# Reading mutations in a minibinder for a Tyr recombinase domain-containing protein

The target is a Tyr recombinase domain-containing protein: MWNGSRNPKKLPVEVTEKEFTNLLDYARQDHKFGMALAWCSGMRISEVINTTPKDFDWENNSIRINQGKGKKDRIVPIPKGFTKTNVEKLLPFKFNNRSLQKVFQRCCEQSGLKELKPSVHFHSLRHGFATHCLRKGINLRSIQQMLGHTELGTTSIYLQLVPEESLNEYMEKF

The starting minibinder is: MSEHQELARQVILLAIDLAAGRVEATPEALAEYDRLSERFWTAALAEIDPDSEEGRQVQTLVEIADLVVEAARLRRERAGQ

Backbone model:
């Protein structure tokens, strides 16, 4: 039920493993695969939409994500339940960014997650991937690499705001 | 510096202090981080279209800072609380 207040501005929240698993009960199979690429592989929604069967390396159990002109591809894990057969049947996806976001929001409503976490958004799946990996003991550098954070340009405008010694410490730890 | 830029600076510095252990990652400190991050997000999106490149950079900053802070929380928890 809408609570009568103005919509809050979007805030990043995480979707936990339990919450993600519950969301899947409300999605048809192709949407499950789309959401799994975000939660289990750390993909941005635009990367999910553009994924094709040729991006899968079944021998190495990985997905190659093209990061754009002049940038190196990054490698992410294949979610459980993906097989060569079902990926070739379902991909390329026939839905777009807008429709996948709408499906995600509907699933959040149906599962009760939207009431619990009103600011939840599709990118919350990717945040859930990151925190889940941390909790499983994957080192921070590996997580940042899978998320595509290794490019200084995506964070450089804000890093210029901190003192040089703080920036050096940031660079050392991350 | 704009309000959201100053808040971004504060978010980054607090995240680093938590990660370095200069600020202990107690529940109270983590709650203060969450409030600061929320203020940053709110201030930024009052001025920036969330679907723009600038909006993407705001989201990326919060992703990185939240990850750094969660790592600090886990280290404290595992250090034998």
């Amino acid at each position: 039920m809408w609570n009568g207040s103005r919509n809050p501005k979007k805030l990043p929240v995480e979707v936990t493993e339990k919450e993600f698993t519950n969301l899947l009960d409300y999605a048809r199979q192709d949407h499950k695969f789309g959401m799994a690429l975000a939660w289990c592989s750390g993909m941005r929604i635009s990367e999910v939409i553009n994924t094709t069967p040729k991006d899968f390396d079944w021998e190495n159990n990985s997905i190659r994500i093209n990061q754009g002109k002049g940038k190196k591809d990054r490698i992410v894990p294949i979610p459980k339940g993906f097989t060569k057969t079902n990926v070739e049947k379902l991909l390329p996806f026939k839905f777009n960014n807008r429709s996948l976001q709408k499906v995600f929001q509907r699933c959040c409503e149906q599962s009760g997650l939207k009431e619990l976490k009103p600011s939840v958004h599709f990118h919350s799946l990717r945040h859930g991937f990151a925190t889940h990996c941390l909790r499983k003991g994957i080192n921070l550098r590996s997580i940042q690499q899978m998320l595509g954070h290794t490019e200084l340009g995506t964070t450089s405008i804000y890093l210029q705001l901190v003192p040089e010694e703080s920036l050096n410490e940031y660079m050392e730890k991350f | 510096m704009s309000e959201h830029q100053e808040l971004a600076r504060q978010v980054i510095l607090l995240a680093i202090d938590l990660a370095a252990g200069r600020v202990e990652a107690t529940p109270e400190a983590l709650a203060e981080y969450d409030r600061l991050s929320e203020r940053f997000w709110t201030a930024a999106l009052a001025e920036i279209d969330p679907d723009s490149e600038e909006g993407r950079q705001v989201q990326t900053l919060v992703e990185i800072a939240d990850l750094v802070v969660e790592a600090a929380r886990l280290r404290r928890e595992r250090a034998g609380q």

Every structure and binding outcome here comes from computation, not from experiment.

## Variant 1

Q: In binder helix 3, Leu61 rests on target Tyr158, while Glu63 forms a salt bridge with target Arg126 and a hydrogen bond with His149. Does L61I+E63S favour binding or disfavour it?

A: The prediction disfavours it, so the starting design stays. No reliable bound structure emerges, and neither mutation can be blamed alone.

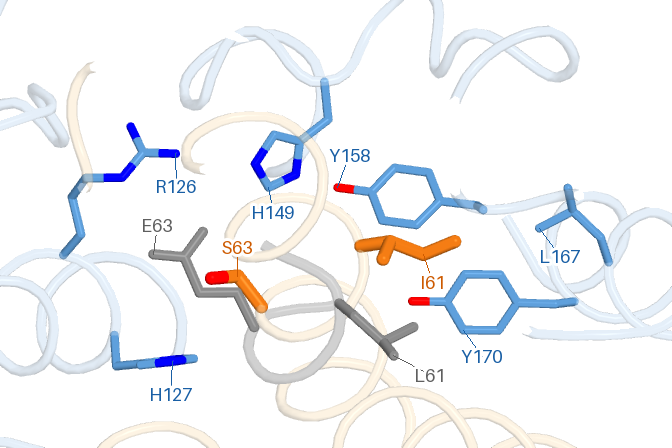
L61I+E63S near target Arg126, His149 and Tyr158, with old side chains gray, new ones orange and target residues blue. These views use one predicted model apiece and draw its polar contacts as dashes; the text goes by what most predictions agree on, which may be fewer bonds.

## Variant 2

Q: Gln59, in binder helix 3, only grazes target His123. If Q59F were the only change, would binding remain the same?

A: No, predicted binding increases greatly, and Q59F is carried forward. Phe59 lies against target His123, plausibly because an aromatic ring offers histidine a broad surface. The binder also shifts: its Trp41, Leu45 and Asp51 reach target His123, His121 and Ser46 respectively, while some packing on Tyr158 and Leu161 is lost.

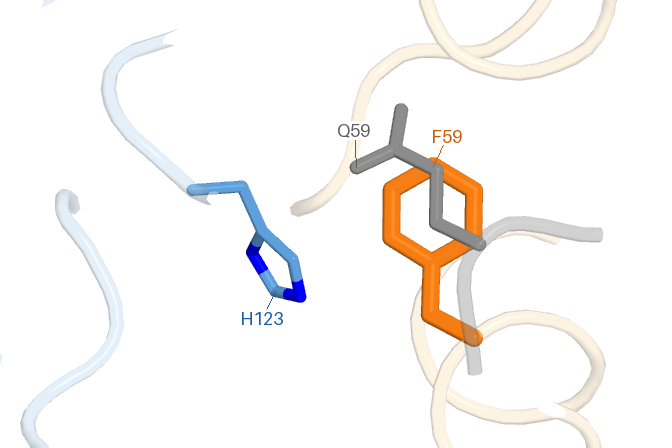
Q59F beside target His123.

## Variant 3

Q: Ile48, in a binder loop, has no lasting contact with the target. Does I48V weaken binding?

A: No, predicted binding looks unaffected, and the mutation is not kept. Valine makes no lasting contact either, so the missing carbon probably matters little.

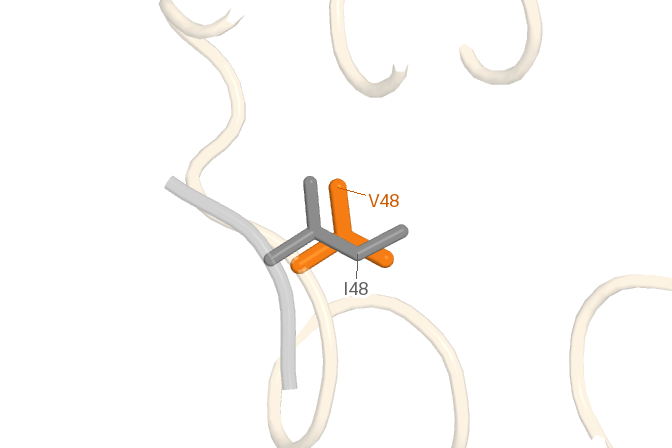
I48V, with no target residue close enough to draw.

## Variant 4

Q: Ile12 in binder helix 1 touches target Tyr170, and Val58 in helix 3 touches target Tyr158. What impact does I12Y+V58W have on binding strength?

A: Computed strength is about the same, and neither is kept. Tyr12 meets target Tyr158 and Val162, and Trp58 meets target Ile157 and Leu161. Lost hydrogen bonds from the binder backbone to target Tyr170 may offset this packing.

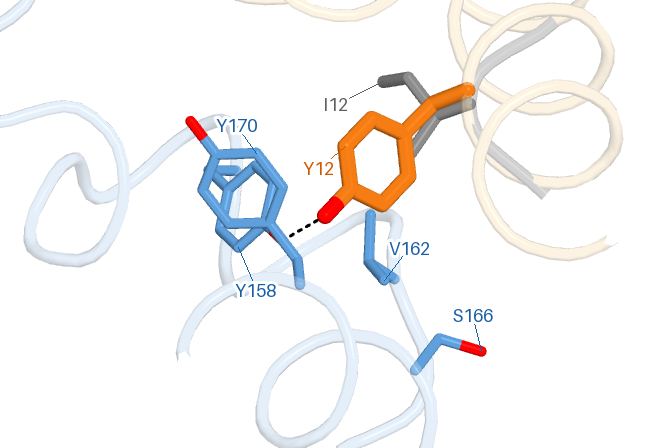
I12Y among target Tyr158, Val162, Ser166 and Tyr170.

## Variant 5

Q: Arg9, in binder helix 1, leans on target Leu161 and hydrogen-bonds to its backbone. Does binding survive R9L intact?

A: Yes, it is predicted to, though Arg9 is retained. Leu9 has no steady partner, and contacts elsewhere are both gained and lost, suggesting that the arginine's hydrogen bond is dispensable.

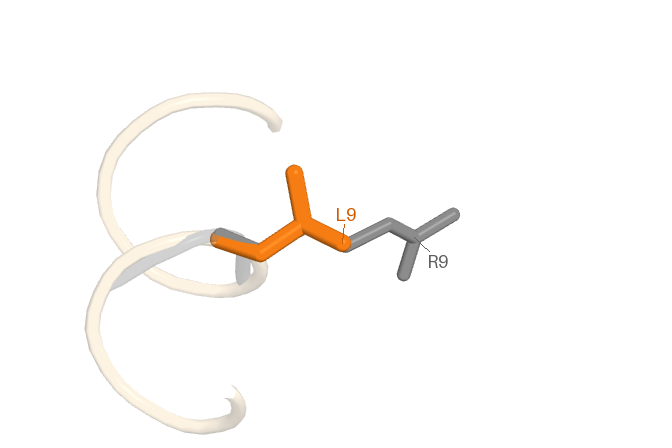
R9L, with the old binder laid onto the new pose and no target residue close enough to draw.

## Variant 6

Q: Leu67, in binder helix 3, nestles against target Ala130, Leu140 and Ile143. Does L67F favour binding or disfavour it?

A: It disfavours predicted binding, so Leu67 stays. Phenylalanine keeps target Leu140 and Ile143 and adds Leu134 and Gln144, but loses Ala130, while binder Glu70 leaves target Thr131. The rigid ring probably fits this hydrophobic patch less well.

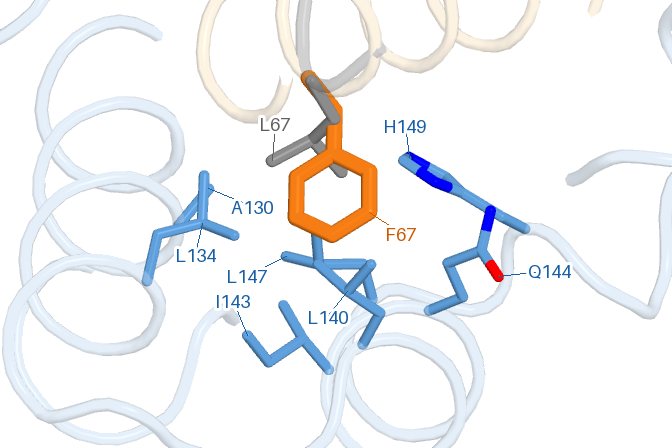
L67F among target Ala130, Leu134, Leu140, Ile143 and Gln144.

## Variant 7

Q: In binder helix 3, the Ala65 backbone hydrogen-bonds to target Tyr170, and Leu67 occupies the patch just described. If A65D+L67F were the only difference from the best design so far, would binding remain the same?

A: No, modelled binding falls sharply, and both are dropped. Asp65 touches and hydrogen-bonds to target Tyr170, but binder Leu61 loses its hydrogen bond to that residue and Ile64 its packing. Phe67 again misses target Ala130. Since L67F alone costs less, aspartate probably adds a penalty, perhaps by bringing charge into nonpolar surroundings.

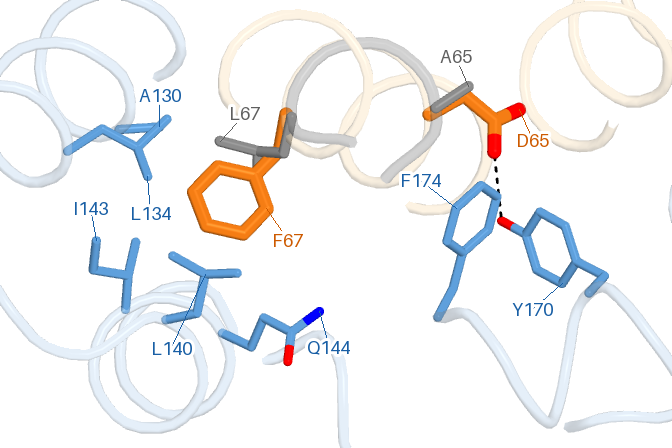
A65D+L67F near target Leu134, Leu140, Ile143 and Tyr170.

## Variant 8

Q: In binder helix 3, Leu61 touches target Leu152 and Tyr158, and its backbone hydrogen-bonds to Tyr170. Binder Glu77 has no steady partner. Does L61I+E77M weaken binding?

A: No, computed binding looks unchanged, and neither is adopted. Ile61 keeps only target Leu152, and Met77 stays unengaged. This tolerance hints that E63S was the costly mutation in variant 1.

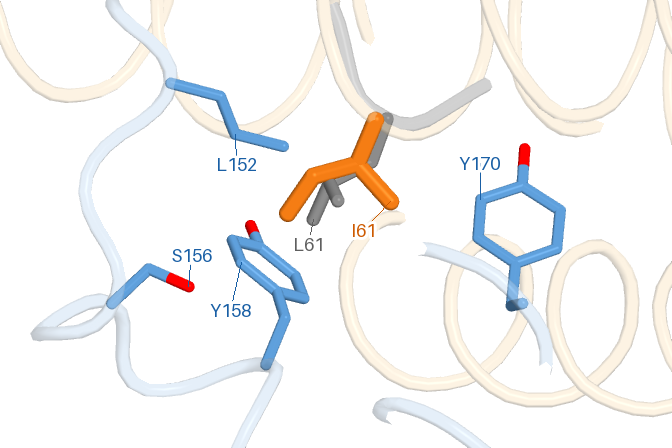
L61I near target Leu152, Tyr158 and Tyr170.

## Variant 9

Q: In binder helix 3, Glu63 pairs with target Arg126 and hydrogen-bonds to His123 and His149, while Ala71 touches target Leu134. How does E63A+A71P affect binding strength?

A: Predicted strength drops steeply, and the pair is discarded. There is no trustworthy bound structure to inspect. Alanine removes most of a contacting side chain and proline tends to disrupt helices, so either could be responsible.

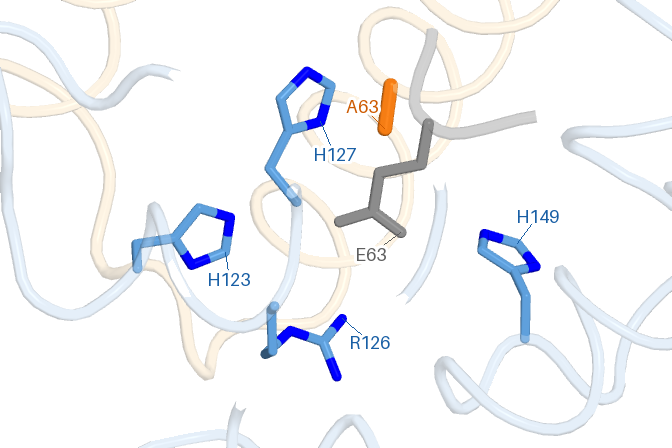
E63A near target His123, Arg126, His127 and His149.

## Variant 10

Q: Glu70, in binder helix 3, lies against target Thr131 and Leu134 and forms a salt bridge with Arg135. Does binding survive E70L intact?

A: Yes, and it is predicted to improve, so E70L joins Q59F. Leucine packs against the same residues, suggesting that nonpolar contact serves better here than the charge pair. Elsewhere, binder Thr42 reaches target Ser119, and binder Pro50 reaches target His121 and His123.

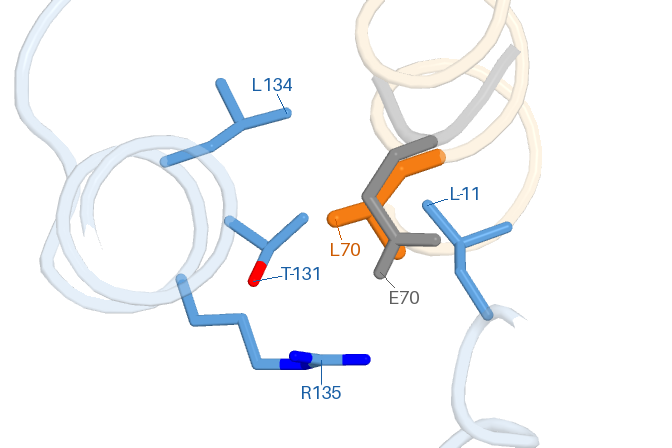
E70L beside target Thr131, Leu134 and Arg135.

## Variant 11

Q: Gln5 in binder helix 1 touches target Tyr158 and Leu161. Arg56 in helix 3 lies against target Arg44 despite their like charges. Does Q5E+R56Y favour binding or disfavour it?

A: The prediction strongly disfavours it, and neither is kept. Glu5 retains only target Leu161, Tyr56 still touches target Arg44, and binder Leu67 loses target Leu134. These modest changes do not explain so large a loss or show which mutation causes it.

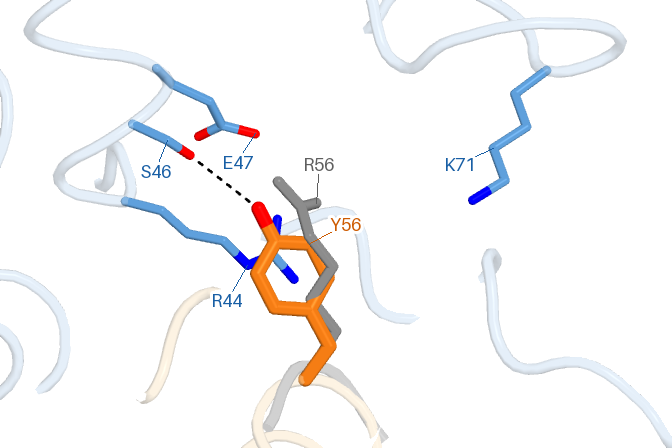
R56Y near target Arg44, Ser46 and Glu47.

## Variant 12

Q: Thr60, in binder helix 3, sits against target His149 and Leu152. With T60E as the only change, would binding remain the same?

A: No, it is expected to decrease, so Thr60 stays. Glu60 keeps only target His149, binder Leu61 loses packing on target Leu152 and Tyr170, and binder Leu70 leaves target Arg135. The longer, charged side chain may unsettle the helix's fit.

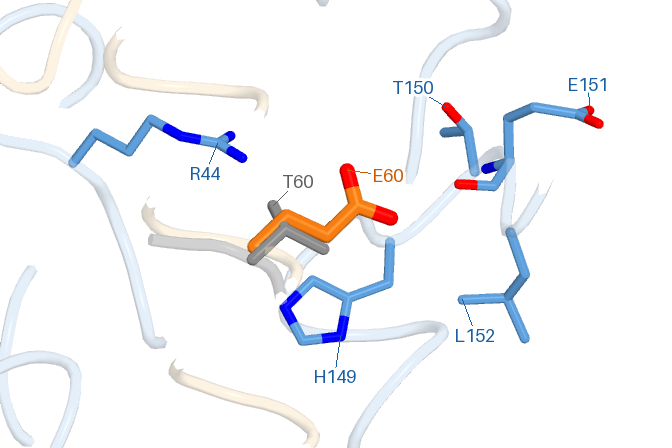
T60E near target Arg44, His149, Glu151 and Leu152.

## Variant 13

Q: In binder helix 3, Val58 touches target Tyr158, and Glu63 has its polar links to target His123, Arg126 and His149. Does V58L+E63I weaken binding?

A: No, it strengthens predicted binding, and both are carried forward. Leu58 only brushes target Leu161, whereas Ile63 packs against target His123 and His127. Binder Trp41 also reaches His127, and binder Thr60 now hydrogen-bonds to target Arg44 and Arg126. Isoleucine may replace the polar links with packing that serine and alanine cannot supply, although no variant isolates its effect.

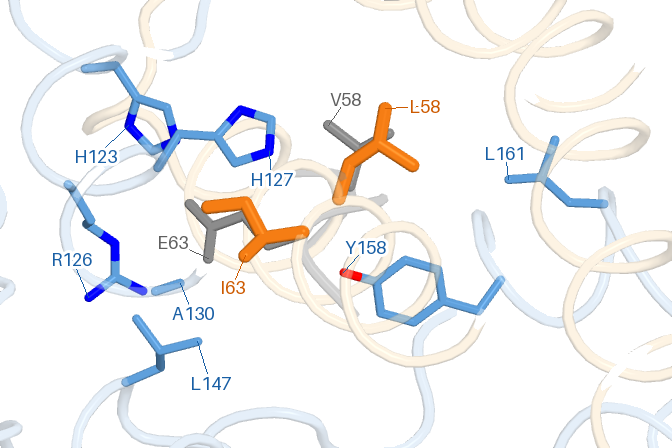
V58L+E63I near target His123, Arg126, His127, Tyr158 and Leu161.

## Variant 14

Q: In binder helix 3, Ala65 now only skims target Tyr170, and Glu77 remains unengaged. What does A65Y+E77W do to binding strength?

A: Modelled strength is essentially unaffected, and neither is kept. Tyr65 reaches target Leu167, while Trp77 finds no steady partner. Losses elsewhere, including the salt bridge from binder Arg22 to target Glu169, may cancel the gains.

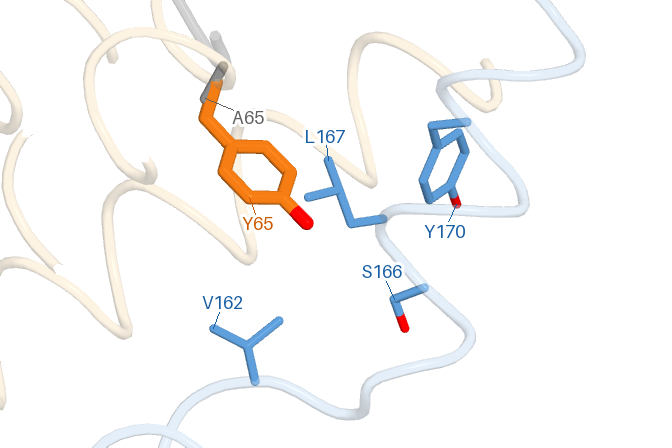
A65Y near target Val162, Leu167 and Tyr170.

## Variant 15

Q: Asp66, in binder helix 3, touches target Leu11 and hydrogen-bonds to His127. Does binding survive D66Y intact?

A: No, predicted binding weakens greatly, so Asp66 stays. Tyrosine packs against target His127 and Thr131 and hydrogen-bonds to Glu14 instead, while binder Pro50 leaves target His121 and His123. The lost bond to His127 and the added bulk may both contribute.

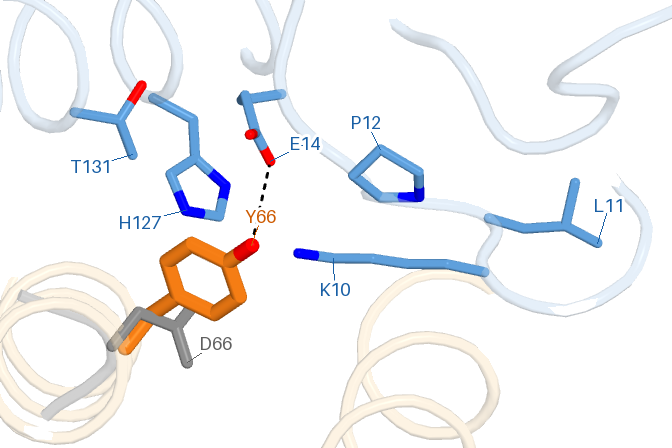
D66Y among target Leu11, Glu14, His127 and Thr131.

## The resulting design

The best design overall carries V58L+Q59F+E63I+E70L. It has a confidently modelled interface and is predicted to bind far better than the start.

Its sequence is: MSEHQELARQVILLAIDLAAGRVEATPEALAEYDRLSERFWTAALAEIDPDSEEGRQLFTLVIIADLVVLAARLRRERAGQ

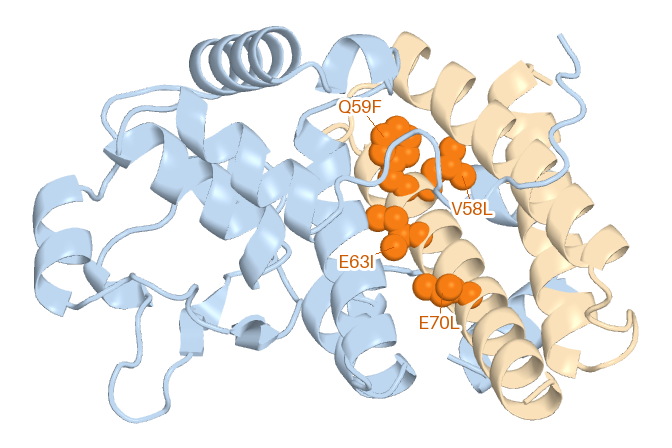
The whole final complex, with the target pale blue, the binder pale orange and side chains that differ from the start as orange spheres.

## What this target wants

The predictions favour an interface carried by binder helix 3, with helix 1 supporting it along target Leu161 to Tyr170. Around target His123 and His127, they favour aromatic Phe59, small polar Asp66 and, together with Leu58, hydrophobic Ile63. Binder Leu67 and Leu70 supply aliphatic packing on the target surface around Leu134, and compact Thr60 supplies hydrogen bonds to target Arg44 and Arg126.

On the binder, the predictions disfavour phenylalanine at 67, tyrosine at 66, glutamate at 60 and probably aspartate at 65. Small residues at 63, proline at 71 and Q5E+R56Y also look best avoided, though that evidence comes only from paired mutations.